# Minibinder design against a Nitrospirota response regulatory domain

The target is a response regulatory domain-containing protein from Nitrospirota.

Target sequence: MSPVTNGKGAVLLIVEDDREMRSLLCDEFCGMGYQLREARDGDEAFLSVLQSVPDAILTDLRMPAGGDDYVSRLRTVAPQCPIVVMTAFGDARLKAQVLKAGANAYFDKPVHIAELKNCVQQLLNHGPGAEGR

Starting binder: DALAILRKYFSDERLEYIFKYNPDMTPEELVEKFEKYKDDPEKFKDILADELMAYLQARKYLQ

Modelled complex:
């Protein structure tokens, strides 16, 4: 079996501080054929992206170093990388701030895994700068 | 028997998570819930993943 570098082999960075939630997310996306990279907090995520920009980022905000400037910091070092945010206890103001900072999508936890999978796949197929579709 | 059915669809690690966070749920009860979706096992896997994510989220912020 030869390695394939299509959308199924894309590198997805999953940022989540809860080990068991992170493991669940990794299992779900690994089953779709993504190559997974993990980070436990915003500092690990930032350093990981600085070292090598992934094809997409799926990240929580309620974690160490996941504060107000976190998404903008990621966007600064990864100008075109799709960023999907999921967070608990968000509101319309947080959603607007996160999207303005450069996130391509925002989900309130708890999320439907099928929606996350579809969102990440669509962003990888269409690239950053999502359209109104 | 119930575990054998569940192992067709879920890793041992995921099953461990399910039962760790739902200590009152038996494998038989989970299979019964699966019976509703027996013709769409991928949908059942997604629904169960949704339930696990909701439980893990609640645990994180209620402890």

Every structure here, and every gain, loss or lack of change in affinity, is computed rather than measured.

## Step 1: Q57F

Swapping Q57F in the binder's fourth helix increases predicted affinity. Glutamine lies against the target's A88 and K109 and hydrogen-bonds to K109. Phenylalanine gives up that bond but also reaches F89 and P110, probably a better match for this largely nonpolar patch. Nearby, binder Y61 gains hydrogen bonds to the target's D60 and K109. This becomes the best design so far.

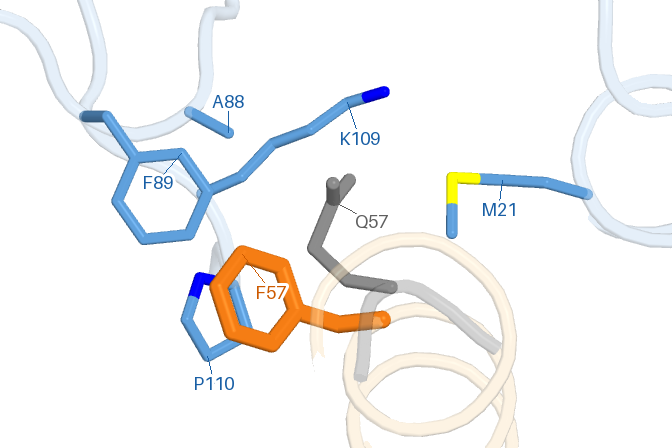
Q57F beside the target's A88, F89, K109 and P110, with the old side chain gray, the new one orange and target residues blue. Throughout, dashed lines are the polar contacts of just the one model drawn; the discussion ignores those that don't recur across predictions.

## Step 2: F57H

With F57H, predicted affinity is essentially unchanged. Histidine keeps the contacts with the target's K109 and P110 but loses A88 and F89, which suggests that covering the first pair is enough at this position. F57 stays.

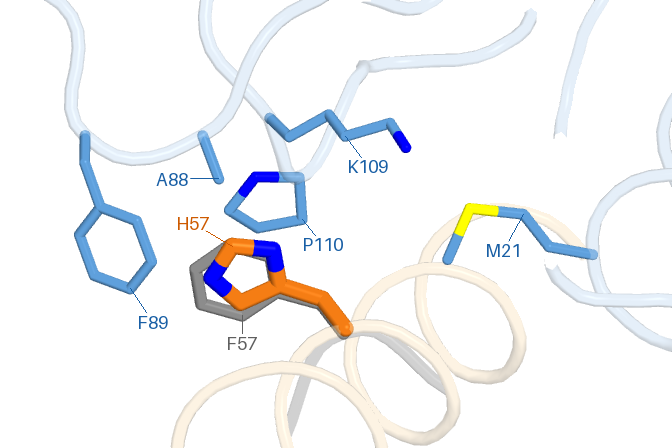
F57H with the target's A88, F89, K109 and P110.

## Step 3: R59K and Y61F

Together, R59K and Y61F decrease predicted affinity. In the best design so far, R59 forms salt bridges with the target's D18 and E20, while Y61 hydrogen-bonds to its D60 and K109. Lysine keeps the charge with less reach, and phenylalanine lacks the hydroxyl. Either could matter, but the variant cannot be placed reliably on the target. Neither swap is kept.

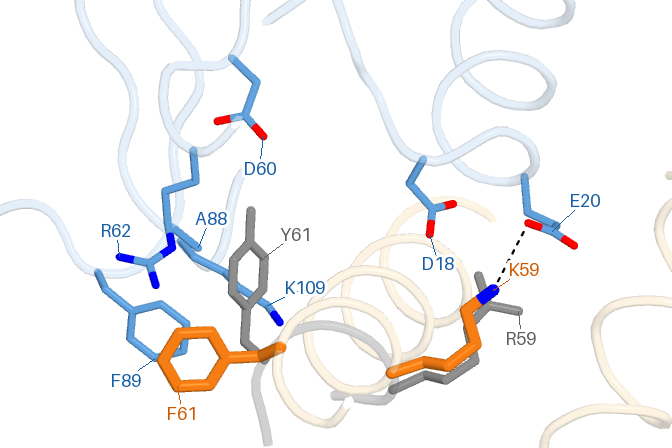
R59K and Y61F among the target's D18, E20, D60 and K109.

## Step 4: R14E and Y61F

Pairing R14E with Y61F is expected to hurt badly. R14, in the binder's second helix, forms salt bridges with the target's D27 and E28, so a glutamate there would plausibly be repelled. The binding mode is uncertain and Y61 changes too, leaving that explanation unconfirmed. Both swaps are dropped.

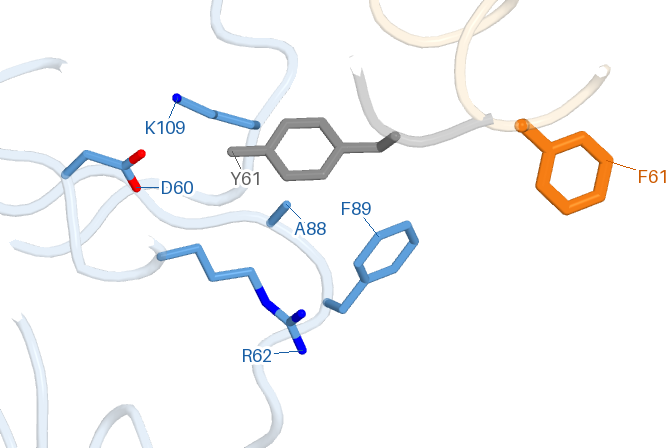
Y61F, with the variant laid onto the earlier design's pose, near the target's D60, F89 and K109.

## Step 5: A49G and Y61P

Predicted affinity decreases sharply with A49G and Y61P. Glycine removes the methyl group that rests against the target's E28 and I113, and proline removes the ring beside its R62, A88 and F89. Both residues also tend to destabilize helices. No dependable complex emerges to separate these effects, and the pair is discarded.

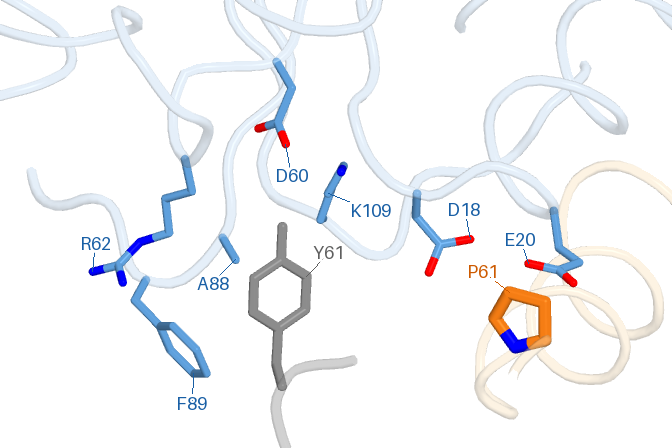
Y61P, with the variant overlaid on the earlier design's pose, near the target's R62, A88 and F89.

## Step 6: Y17L and L56I

Y17L and L56I bring a large increase in predicted affinity. Tyrosine at binder position 17 touches only the target's E20, whereas leucine also reaches L24, a natural nonpolar partner. I56 sits against the target's E20 and M21, just as leucine does. The binder's K20 and Y21 gain a salt bridge and a hydrogen bond, respectively, to E20, while Y61 loses its bond to target D60.

The gain may come from a closer fit around E20 and L24, though this step cannot divide the credit. Both swaps enter the best design so far.

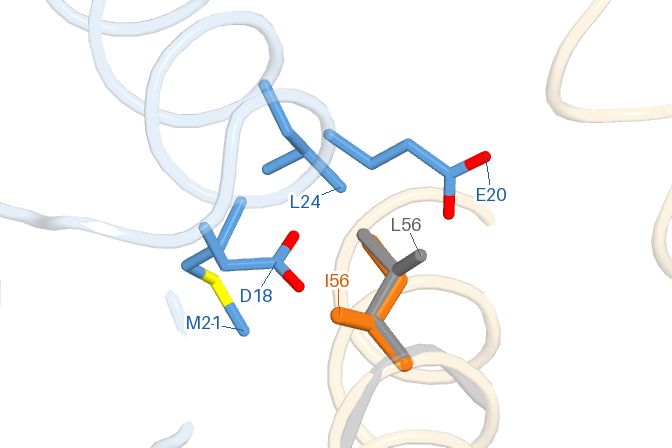
L56I beside the target's E20, M21 and L24.

## Step 7: R14Q, K60A and Y61A

The combination of R14Q, K60A and Y61A is expected to hurt severely. It removes the charge facing the target's D27 and E28, the charge facing its E16, D17 and D60, and the ring lying on A88 and F89. Losing so many anchors is a likely cause, although the variant's position on the target is unresolved. None is retained.

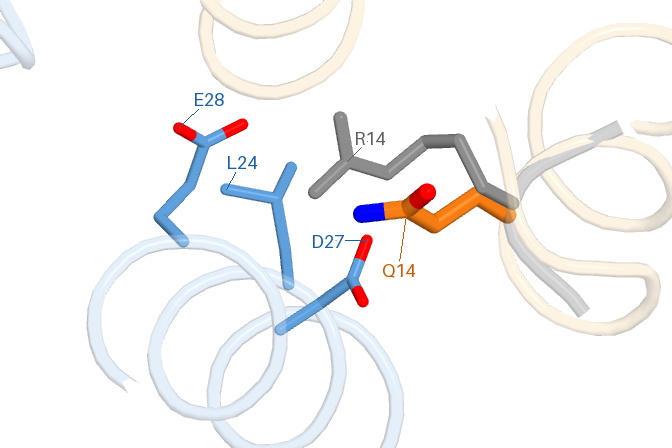
R14Q, with the variant superimposed on the earlier design's pose, near the target's L24, D27 and E28.

## Step 8: S11T, L17R and L52R

S11T, L17R and L52R decrease predicted affinity by a wide margin. Two leucines that cover the target's L24 become arginines, and both form salt bridges with its D27. Meanwhile, binder R14 loses its own bridge to D27 and its hydrogen bond to the L24 backbone. T11 makes no lasting contact. The new charges seem to displace an existing partner at the cost of nonpolar packing, and the set is rejected.

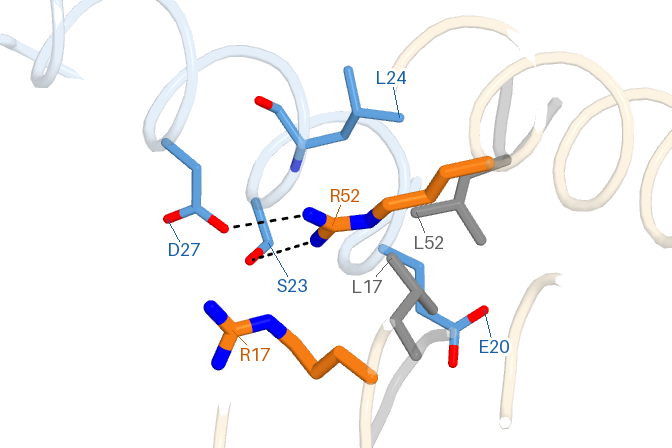
L17R and L52R around the target's S23, L24 and D27.

## Step 9: F57L

F57L is expected neither to help nor to hurt. Leucine leaves the target's A88 and F89, picks up M21 and holds on to K109 and P110. An aromatic ring therefore appears optional, since all three comparable side chains share those last two contacts. The design keeps F57.

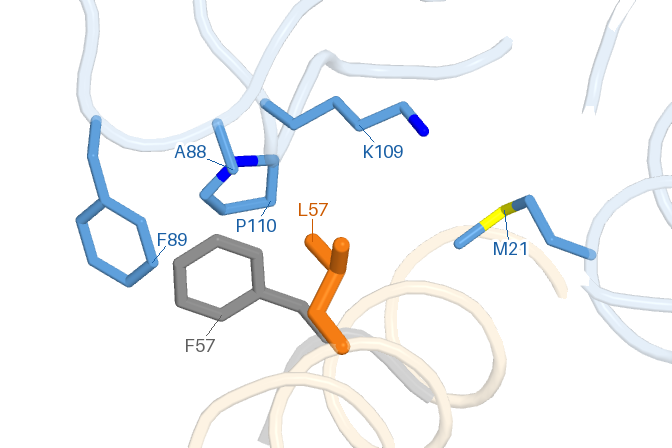
F57L with the target's M21, F89, K109 and P110.

## Step 10: S11T, E13A and E42Q

Predicted affinity increases with S11T, E13A and E42Q. In a binder loop, S11 only grazes the target's D27, whereas T11 hydrogen-bonds to it. A13 gives up a hydrogen bond to target S23, and Q42 brushes K117 where glutamate has no stable contact. The new bond may help, as may shedding two negative charges against an acidic face, but no swap is tested alone. All three carry forward into the best design so far.

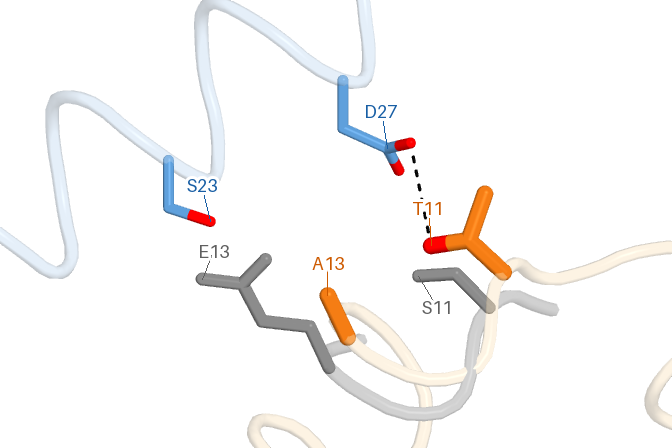
S11T and E13A near the target's S23 and D27.

## Step 11: D50E, K60A and Y61A

A steep decrease in predicted affinity follows D50E, K60A and Y61A. D50 hydrogen-bonds to the target's H112 and the backbone of I113, while the longer glutamate merely leans on I113. The alanines forfeit the K60 salt bridges and the Y61 packing, and binder D46 loses its bridge to target K117. Contacts weaken at both ends of the helix, so no single swap takes the blame. All are dropped.

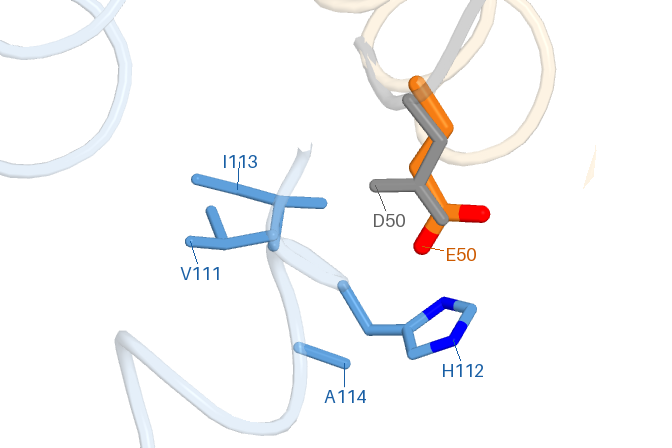
D50E beside the target's H112 and I113.

## Step 12: L52I

L52I leaves predicted affinity about level. Both side chains rest on the target's L24, suggesting that this position needs nonpolar bulk but tolerates a change in branching. L52 remains.

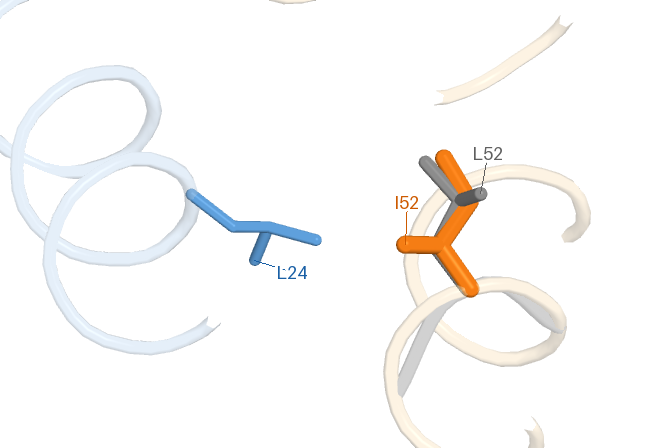
L52I against the target's L24.

## Step 13: F57E, K60E and Y61Q

Introducing F57E, K60E and Y61Q is expected to hurt. E57 forms a salt bridge with the target's K109 but loses F89 and P110, and Q61 keeps only F89. Binder E60 replaces the lysine's salt bridges with a negative charge close to the target's E16 and D18. The new bridge apparently cannot offset the repulsion and lost packing, and the swaps are set aside.

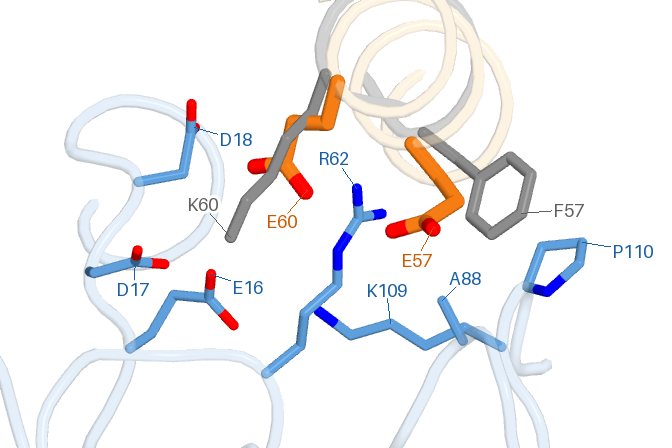
F57E and K60E near the target's E16, D18, K109 and P110.

## Step 14: K60Y

On its own, K60Y greatly decreases predicted affinity. Tyrosine hydrogen-bonds to the target's D17 and touches D18, but the salt bridges to its E16, D17 and D60 are gone. This acidic cluster appears to want a positive charge, even with the target's own K109 nearby. The contacts do not explain why the loss exceeds that in step 13. K60 stays.

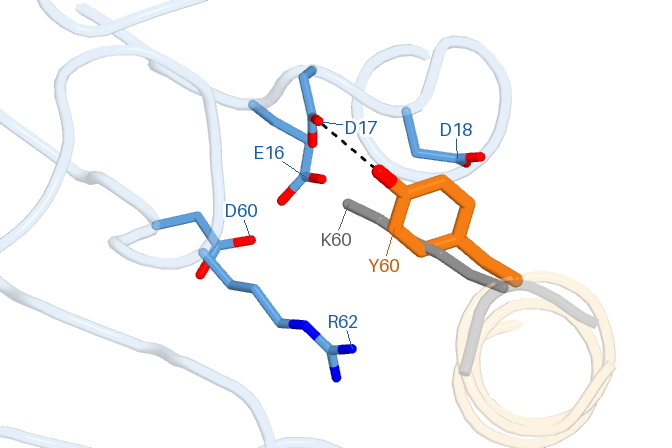
K60Y facing the target's E16, D17, D18 and D60.

## Step 15: L52N and Y61N

L52N with Y61N is expected to hurt substantially. N52 hardly reaches the target's L24, and N61 keeps F89 but trades A88 for a hydrogen bond to R62. Binder R14 also loses its bond to the L24 backbone. Small polar side chains probably cover these nonpolar surfaces poorly, and neither is adopted.

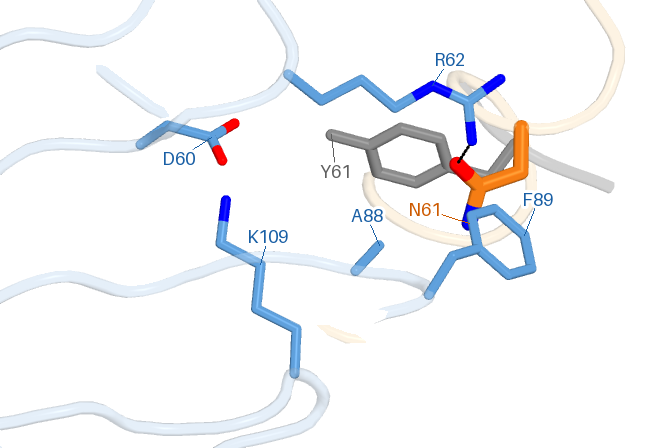
Y61N near the target's R62, A88 and F89.

## Step 16: L17T and K60N

Predicted affinity decreases steeply under L17T and K60N. Threonine no longer holds the target's E20 and L24, and asparagine offers a hydrogen bond to its D18 in place of the lysine's salt bridges. As in step 14, a neutral hydrogen bond seems a poor substitute for charge, though lost packing may contribute here. Both swaps are discarded.

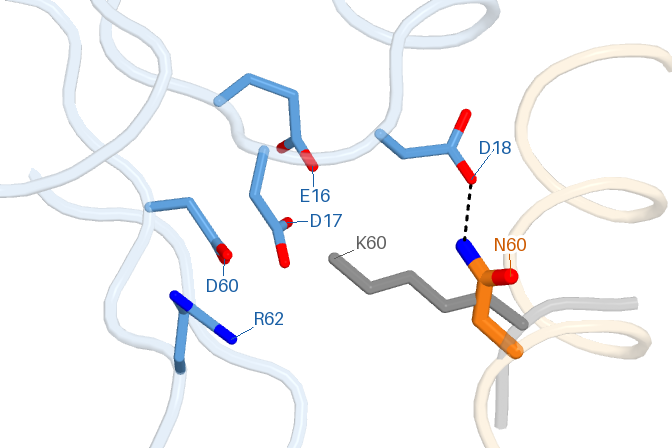
K60N facing the target's E16, D17, D18 and D60.

## Step 17: L17E and D50S

L17E and D50S produce a large decrease in predicted affinity. Glutamate would put a negative charge where leucine meets the target's E20 and L24, and serine may be too short to reproduce the bonds to H112 and I113. With no trustworthy placement of the variant, both ideas remain conjecture. The best design so far stands.

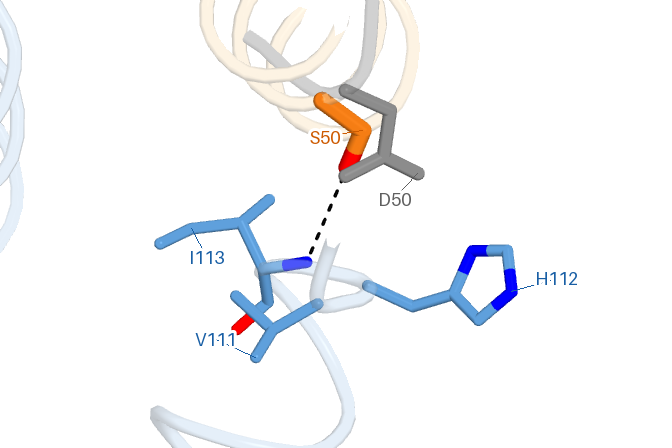
D50S beside the target's V111, H112 and I113.

## Step 18: R14Q, I56L and Y61N

Combined, R14Q, I56L and Y61N are expected to hurt considerably. Q14 only skims the target's L24, D27 and E28, without the arginine's salt bridges or backbone hydrogen bond. L56 keeps the target's E20 and M21, while N61 retains only F89. The changes at 14 and 61 offer the most visible explanation, but their shares are unknown. None is kept.

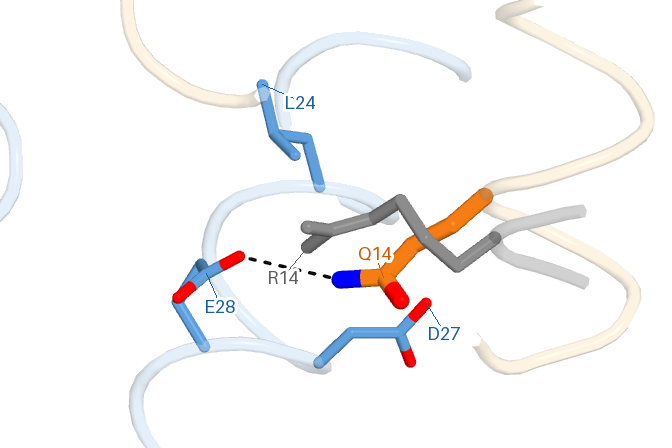
R14Q near the target's L24, D27 and E28.

## Step 19: I56L

I56L alone decreases predicted affinity. Both residues touch the target's E20 and M21, so the contacts do not explain the difference, and side-chain shape may be responsible. Because this reverses one swap from step 6, it suggests that isoleucine contributes to that gain. I56 is retained.

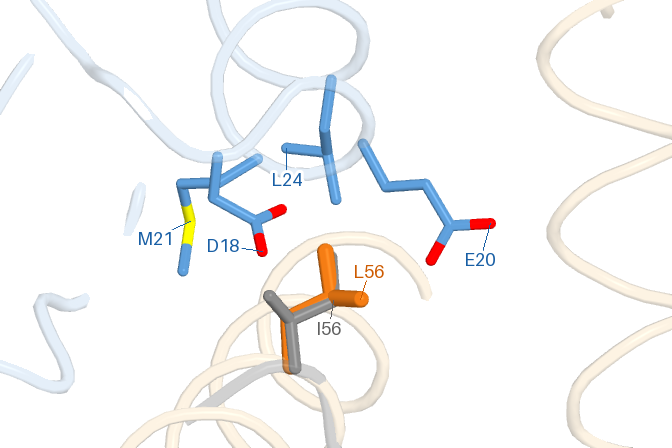
I56L beside the target's E20 and M21.

## What the target wants from a binder

The best design overall comes from step 10 and carries S11T, E13A, Y17L, E42Q, L56I and Q57F. Its predicted affinity is far above that of the starting binder, and its interface is modelled with confidence.

Final binder: DALAILRKYFTDARLELIFKYNPDMTPEELVEKFEKYKDDPQKFKDILADELMAYIFARKYLQ

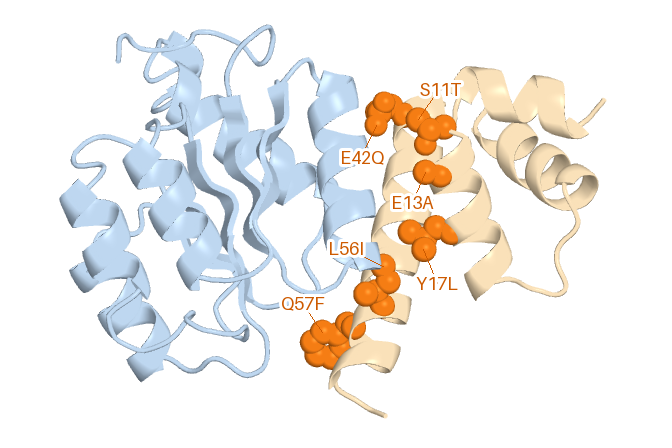
The whole final complex, with the target pale blue, the binder pale orange and side chains that differ from the start as orange spheres.

The predictions favor a nonpolar center flanked by positive charges. The binder's L17, L52, M53 and I56 cover the target's M21 and L24, with M53, never varied here, extending to V111 and I113. Isoleucine is preferred to leucine at 56, while either serves at 52. Position 57 suits a side chain that covers the target's K109 and P110, whether phenylalanine, leucine or histidine.

Around this center, binder K60 has the clearest support, pairing with the target's E16, D17 and D60. R14 pairs with the target's D27 and E28, R59 with D18 and E20, D50 bonds to H112 and the I113 backbone, and Y61 covers A88 and F89. These four are worth keeping, although each is changed only alongside other swaps. At the rim, T11, A13 and Q42 are favored as a set.

The predictions argue against removing the positive charge at binder positions 14 or 60, putting polar or charged residues at 17 or 52, shrinking Y61, and combining glycine and proline in the fourth helix. A new salt bridge or hydrogen bond is not expected to help when it costs established packing or charge pairing.